The target is the tail fiber protein from Menderavirus.

Target sequence: MPIIPVEGYGDMFRAVYDTDDNGVVDRVDKVLISEVENLQETLDSISSPGDKNIITRKAATNLSALKIVSEGINGVSPLNPQLAVDAMGLVGITLESGYPGQEIKIQAGGSLEDPFWNWSQGLIFAGPNGTLTQTPPTTGWEIVVGFSPKPTQINLQFDEPILLA

Starting binder sequence: SIEENIVLRSNKLLREAHQIAEGALKAEVIRLRLRFGRANTLQQWLDTLQEVLRAIEGDPQLAEIARQIRQEIRAAEEELARRQ

In silico complex, binder last:
């Protein structure tokens, strides 16, 4: 059985994507993450918007469901959009509560629903302490979480954070 | 949806305009960005984009952003027309 040449493919992708020197490269110091994120967005555009991207991470703190989390040394914790390290470390939205050290499910893309939500149609932003909000931020980092097409739903589409100054 | 994609792409363009704009133009772009972020109908998003375009179209540093905003305005107008 021939080996699939996907591994050699990585150099070609890196060369193409590494020419972007925008804030993602400068801030994360990880060009490969940017290229993976671009590929994921391309796959999402081919798939229906409802395809979910669910991953597992350790909780660094006690966490509630439906919170925006960012990656840290001890796992994920509620994202603080006033901090660059949090904005650049965004992972996704928790799907369940958890204790420190517990692995919990996090959704990083696709349609996310909750029957108790009552959103207006429009953009969703990151608020303080991992909250979701439709109030656009005026300080810190603007982080778009996605778009709500109806009251109980958010279509997740994490965009690159921008520092508001 | 078509509306959702217009809004997401447009918001990215407005963030880029914010980063480039200077002086009084930057203040106006910030105000319009906040109005865009609070909007909840396609007509409101379209009206805001038209105002942004008028503000930036004379600035050569924003010419490519203006061109792309025109594309989103046309897409929004087409979608609104289709709904009738």
């Amino acid at each position: 059985m021939p080996i699939i040449p996907v591994e050699g493919y990585g150099d070609m992708f890196r060369a193409v994507y590494d020419t972007d020197d925008n804030g993602v490269v400068d801030r994360v110091d990880k060009v490969l993450i940017s290229e993976v994120e671009n590929l994921q967005e391309t796959l999402d555009s081919i798939s229906s918007p409802g395809d979910k991207n669910i991953i597992t991470r350790k909780a660094a703190t006690n966490l509630s469901a439906l919170k925006i989390v960012s990656e840290g040394i001890n796992g994920v914790s509620p994202l603080n959009p006033q901090l660059a390290v949090d904005a650049m470390g965004l992972v996704g939205i928790t799907l369940e509560s958890g204790y420190p050290g517990q692995e919990i499910k996090i959704q990083a893309g696709g349609s996310l629903e909750d029957p108790f939500w009552n959103w207006s149609q429009g953009l969703i932003f990151a608020g303080p302490n991992g909250t979701l909000t439709q109030t656009p931020p005026t300080t810190g980092w603007e982080i778009v979480v996605g778009f709500s097409p109806k009251p109980t739903q958010i279509n997740l589409q994490f965009d690159e954070p921008i520092l508001l100054a | 949806s078509i509306e959702e994609n217009i809004v997401l792409r447009s918001n990215k363009l407005l963030r880029e305009a914010h980063q480039i704009a200077e002086g009084a133009l930057k203040a106006e772009v910030i105000r319009l960005r906040l109005r865009f972020g609070r909007a909840n109908t396609l007509q409101q998003w379209l009206d805001t984009l038209q105002e942004v375009l008028r503000a930036i179209e004379g600035d050569p540093q924003l010419a490519e952003i203006a061109r792309q905003i025109r594309q989103e305005i046309r897409a929004a107008e087409e979608e609104l027309a289709r709904r009738q």

All structures and binding effects described here were computed, and none was measured.

The first candidate combined the binder edits E3N and R33Q, and its predicted affinity was much lower than that of the starting design. E3, in helix 1, had formed a hydrogen bond with target Q121, and R33, in helix 2, a salt bridge with target E142. The shorter, uncharged replacements may have weakened both links, but the candidate could not be placed reliably on the target. Neither edit was kept.

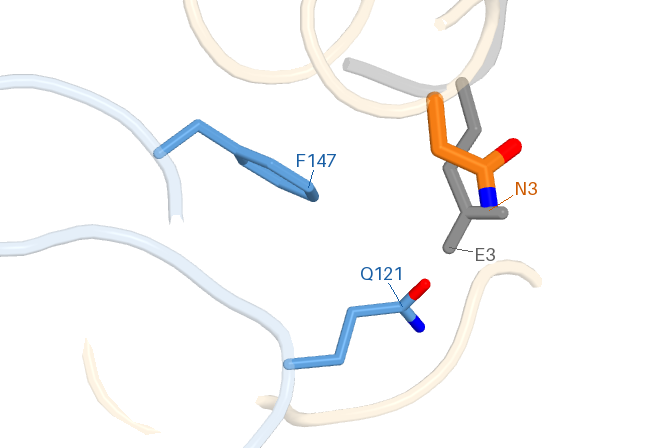
E3N near target Q121 and F147, overlaid on the earlier design's pose, with the old side chain in gray, the new one in orange and target residues in blue. Dashes in these pictures mark polar contacts in a single prediction; the text follows the consensus of the predictions, so the two can differ.

The edit S1D was predicted to be neutral. Neither serine nor aspartate made a lasting target contact from the binder's N-terminus, so the added charge apparently had nothing to act on. The starting design remained the best so far.

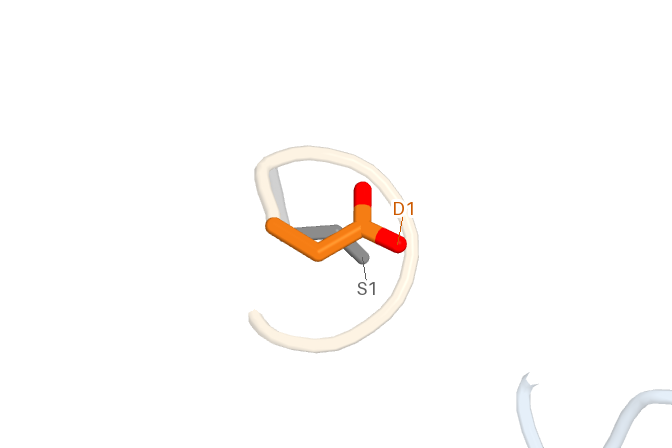
S1D, with no target residue near enough to be drawn.

Together, R38A and N40S were predicted to boost binding. In helix 2, alanine packed against target P136 as arginine had, suggesting that this contact needed no long, charged side chain. In the following loop, serine retained the backbone hydrogen bond that asparagine had made with target Q121. The unchanged contacts did not explain the gain or show which edit supplied it. This candidate became the best design so far.

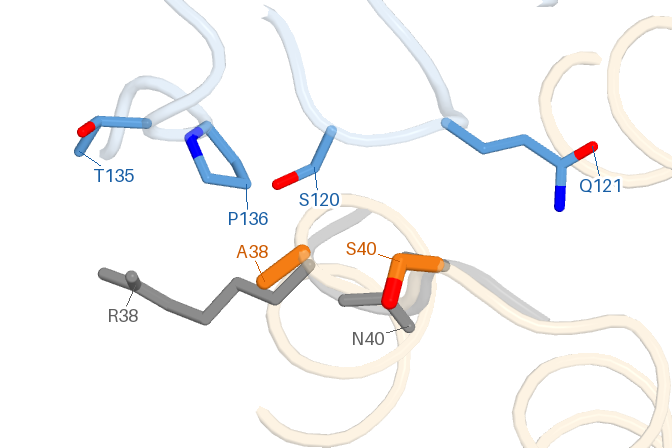
R38A and N40S with target S120, Q121, T135 and P136.

Adding H18Y in helix 1 was expected to enhance affinity. Histidine had only grazed target L164, whereas tyrosine packed against both I162 and L164. The larger aromatic ring probably covered more of these hydrophobic side chains near the target's C-terminus. The edit was carried forward.

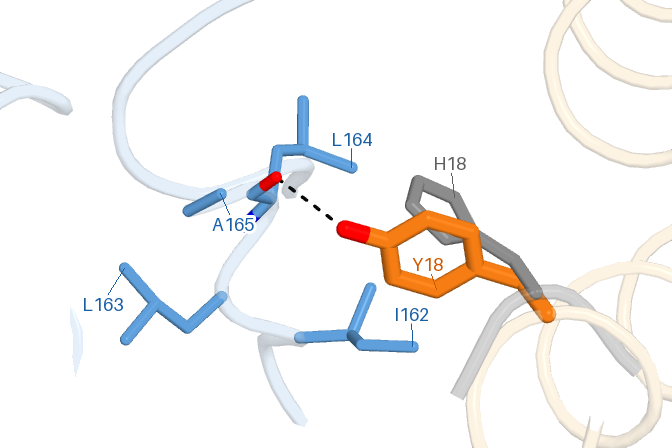
H18Y beside target I162, L163, L164 and A165.

With N11K and G37Y, predicted affinity fell far below that of the best design so far. N11, in helix 1, had rested against target L123, while G37, in helix 2, had lightly brushed target L123, F125, Q134 and P136. Lysine may have brought a charge against a hydrophobic surface, and tyrosine may have crowded a space that suited glycine. No dependable pose emerged to test either idea, and both edits were dropped.

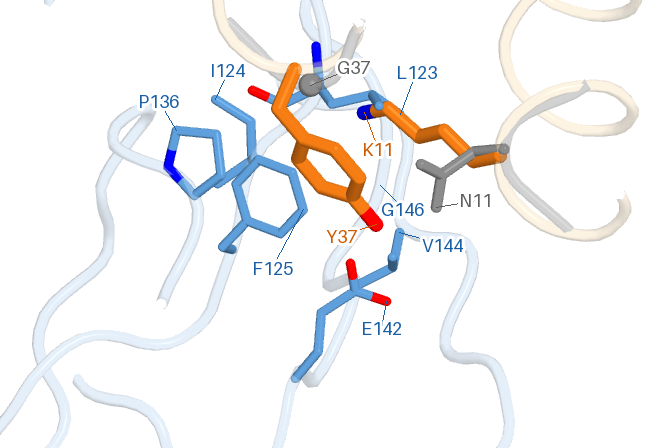
N11K and G37Y overlaid on the earlier design's pose, with target L123, I124, F125, P136, E142, V144 and G146.

The pair E4R and Q19Y was predicted to be strongly deleterious. In helix 1, E4 had packed against target F147 and N155 and hydrogen-bonded to the latter, while Q19 had lain against target I162. The candidate adopted a different pose, in which R4 only skimmed target E160, and Y19 met target P136 and hydrogen-bonded to E142. These new contacts apparently compensated poorly for the original arrangement, and the pair was discarded.

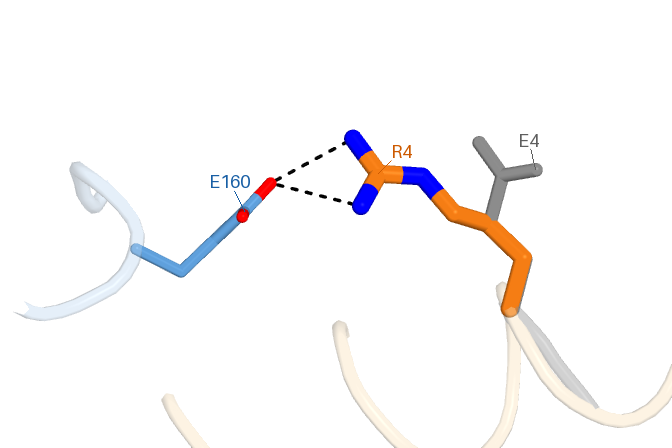
E4R near target E160, with the two binders superimposed.

Combining Y18F with T41N was expected to reduce affinity sharply. Y18 had covered target I162 and L164, and T41, in the loop after helix 2, had made only glancing contact with target Q121. Phenylalanine kept the ring but lacked the hydroxyl, and asparagine might have altered the loop's shape. The pose was too uncertain for the contacts to explain the loss, and neither edit was retained.

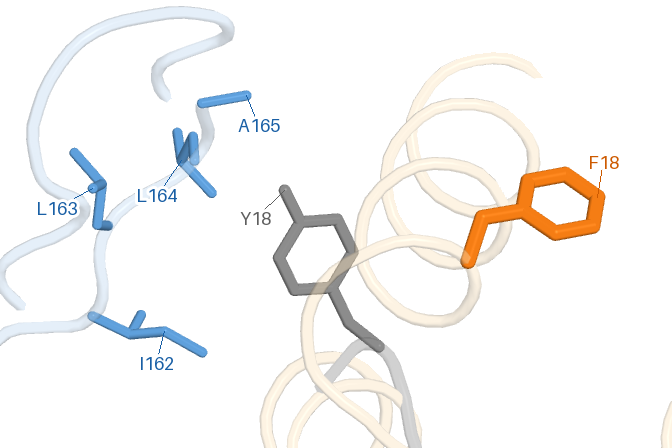
Y18F overlaid on the earlier design's pose, beside target I162, L163, L164 and A165.

L8M left predicted affinity essentially unchanged. Leucine in helix 1 had packed against target Q157, and the more flexible methionine also reached G146, while binder R15 gained packing against target D159. The extra contact brought no evident benefit, so the best design so far kept its leucine.

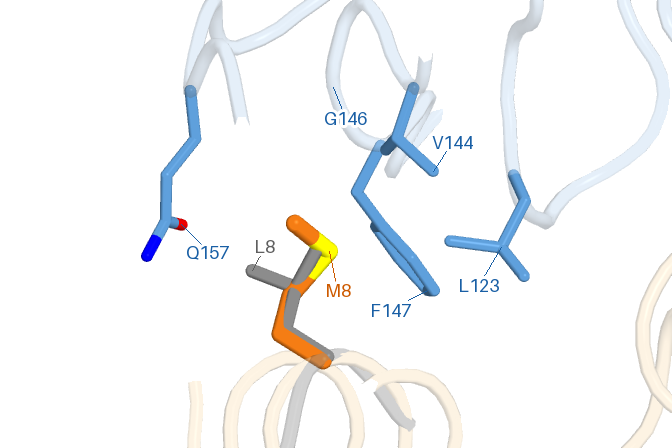
L8M with target L123, V144, G146, F147 and Q157.

E4L and N11L were together predicted to diminish binding greatly. L4 still lay against target F147 but lost the packing and hydrogen bond that glutamate had made with N155. L11 kept the contact with target L123 and added V144. Elsewhere, binder E3 lost its hydrogen bond to target Q121, and binder F36 its contact with target L123. Hydrophobic packing may have been a poor substitute for the polar link to N155, although the two edits could not be separated. Both were set aside.

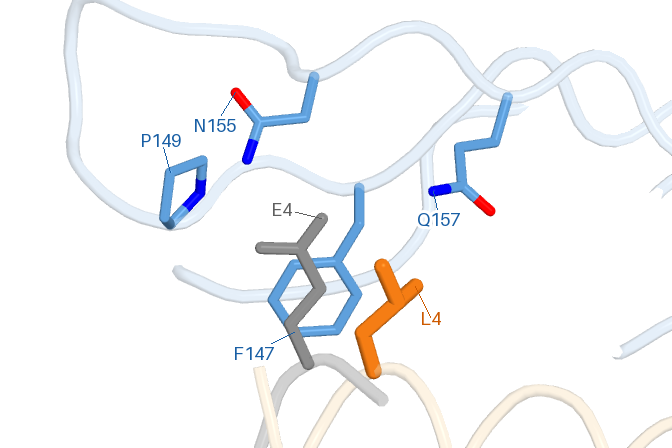
E4L with target F147, P149, N155 and Q157.

Predicted affinity was also far lower for the candidate carrying R15N and F36M. R15, in helix 1, had formed salt bridges with target E142 and D159, hydrogen-bonded to the backbone of E160, and packed against E142 and I162. F36, in helix 2, had rested on target L123. Asparagine was probably too short and polar to replace arginine's packing, and methionine lacked the aromatic ring, but no credible pose was available to confirm either cause. The edits were not kept.

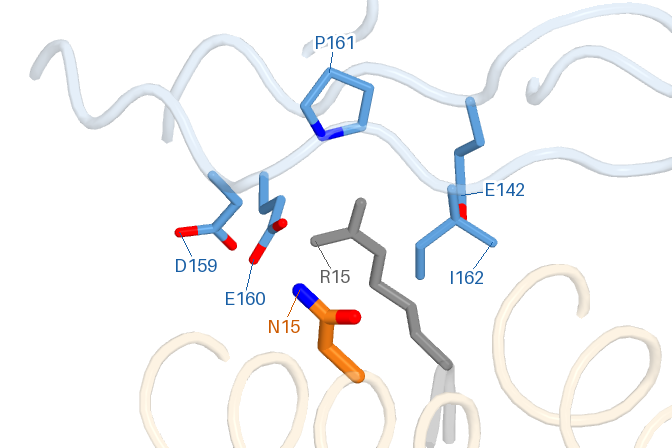
R15N with target E142, D159, E160, P161 and I162.

The edits E4N and Y18N were predicted to be deleterious. N4 preserved the packing on target F147 and the hydrogen bond to N155, though not the packing against N155. N18 had no stable target contact, giving up tyrosine's hold on I162 and L164. Binder E3 also exchanged its hydrogen bond to target Q121 for packing on F147. Losing the ring was a plausible cause, consistent with the H18Y result, but E4N may have contributed. The best design so far stood.

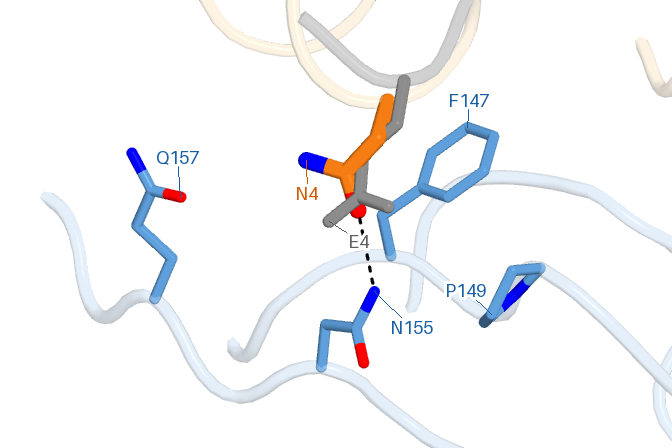
E4N with target F147, P149, N155 and Q157.

For E3M with R15I, predicted affinity stayed about the same. M3 packed against target Q121 in place of a hydrogen bond, and I15 kept the packing on target E142 and I162 while losing arginine's salt bridges and backbone hydrogen bond. The pose shifted, so that binder N11 hydrogen-bonded to target E142 and binder R33 reached target L164, while binder Y18 left target I162 and binder F36 left target L123. Hydrophobic packing and the new contacts may have offset the losses, suggesting that arginine's charge was not indispensable. The pair was not adopted.

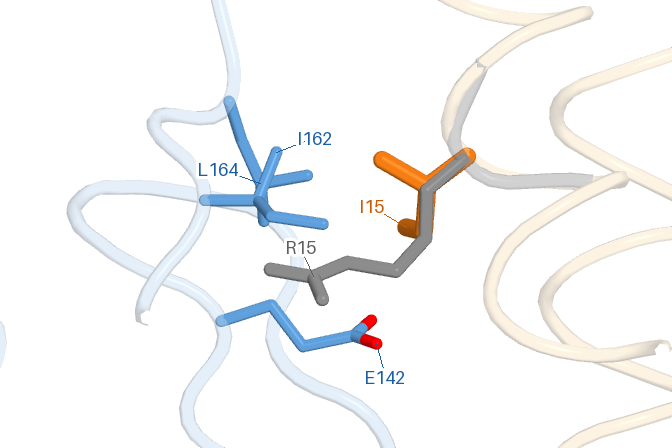
R15I near target E142, I162 and L164, with the two binders superimposed.

A24P was predicted to have no appreciable effect. Neither alanine nor proline at this helix 2 position engaged the target consistently. Proline often disrupts helices, but it appeared to be tolerated here. Alanine was retained.

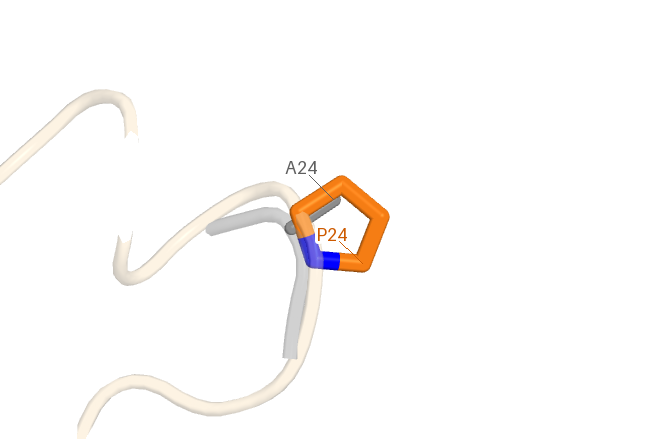
A24P, with no target residue within drawing range.

A candidate pairing E4L with R15Q was expected to reduce affinity substantially. L4 again touched target F147 without engaging N155. Q15 hydrogen-bonded to target E142 and packed against I162, but lacked arginine's salt bridges and its link to the E160 backbone. Binder E3 again lost its bond to target Q121, and binder F36 its packing on target L123. The recurring pattern cast suspicion on E4L, although that edit was never tested alone. Neither edit was carried forward.

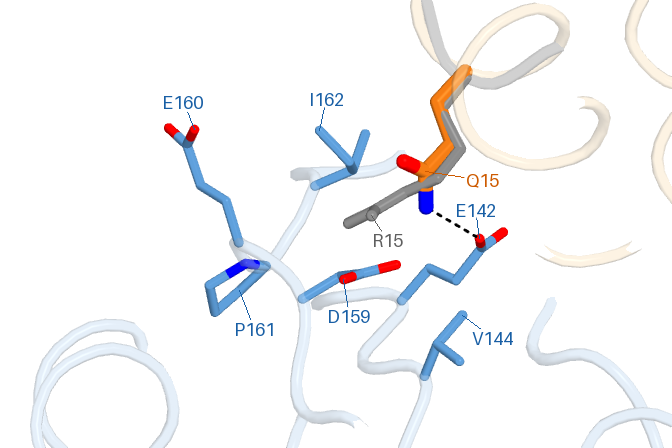
R15Q with target E142, V144, D159, E160, P161 and I162.

When L8M was combined with I30D, predicted affinity was higher. M8 extended leucine's contact with target Q157 to L123, G146 and F147, whereas position 30, in helix 2, had no persistent target contact before or after. Binder R15 gained packing on target V144 and binder R33 on target L164, while binder Y18 lost target I162. Because L8M alone had been neutral, the gain seemed to require I30D, by itself or with methionine. Aspartate may have subtly changed how the helices settled, but the contacts did not establish this. Both edits were kept.

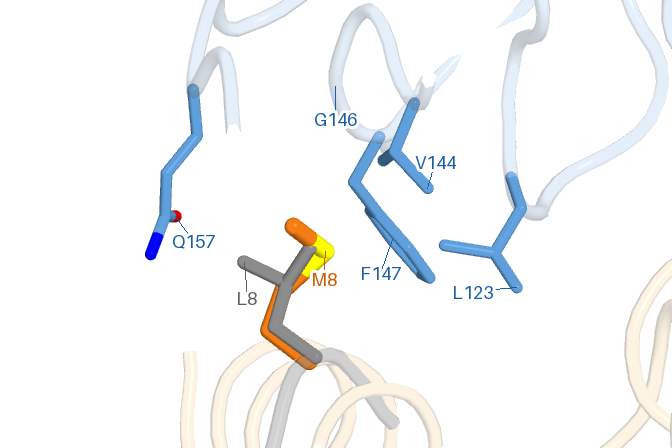
L8M among target L123, V144, G146, F147 and Q157.

That candidate was the best design overall. It carried L8M, H18Y, I30D, R38A and N40S, had a confidently modelled interface, and was predicted to bind far more strongly than the starting design.

Final binder sequence: SIEENIVMRSNKLLREAYQIAEGALKAEVDRLRLRFGAASTLQQWLDTLQEVLRAIEGDPQLAEIARQIRQEIRAAEEELARRQ

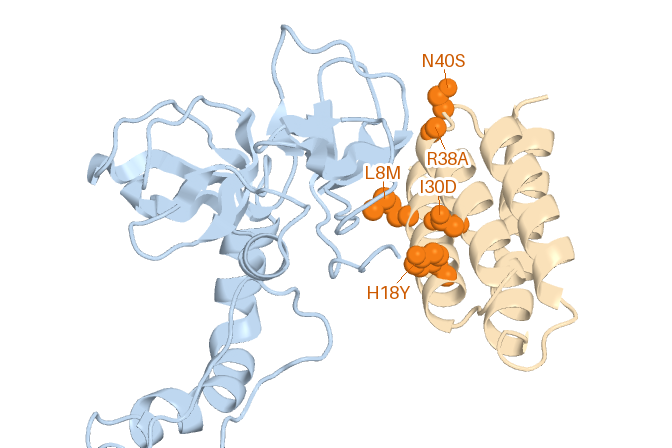
The final complex, with the target in pale blue, the binder in pale orange and the side chains that differ from the start as orange spheres.

Against this target, the predictions favored hydrophobic coverage of the strand residues L123 and F147, supplied by binder V7, M8, F36 and W45, together with a polar side chain at binder position 4 able to hydrogen-bond to target N155. The acidic target residues E142 and D159 were met by binder K12, R15 and R33, although isoleucine at position 15 was tolerated alongside E3M. The clearest single gain came from tyrosine at binder position 18, which in the final model packed on target L164 and hydrogen-bonded to the backbone of A165. Small residues sufficed at binder positions 38 and 40, against target P136 and Q121, and aspartate at position 30 was favored in the company of M8.

The predictions argued against leucine or arginine at binder position 4, lysine or leucine at 11, asparagine or glutamine at 15, replacing Y18 or R33, and adding bulk at G37. Each of these cautions came from paired edits, so they applied most firmly to the combinations tested.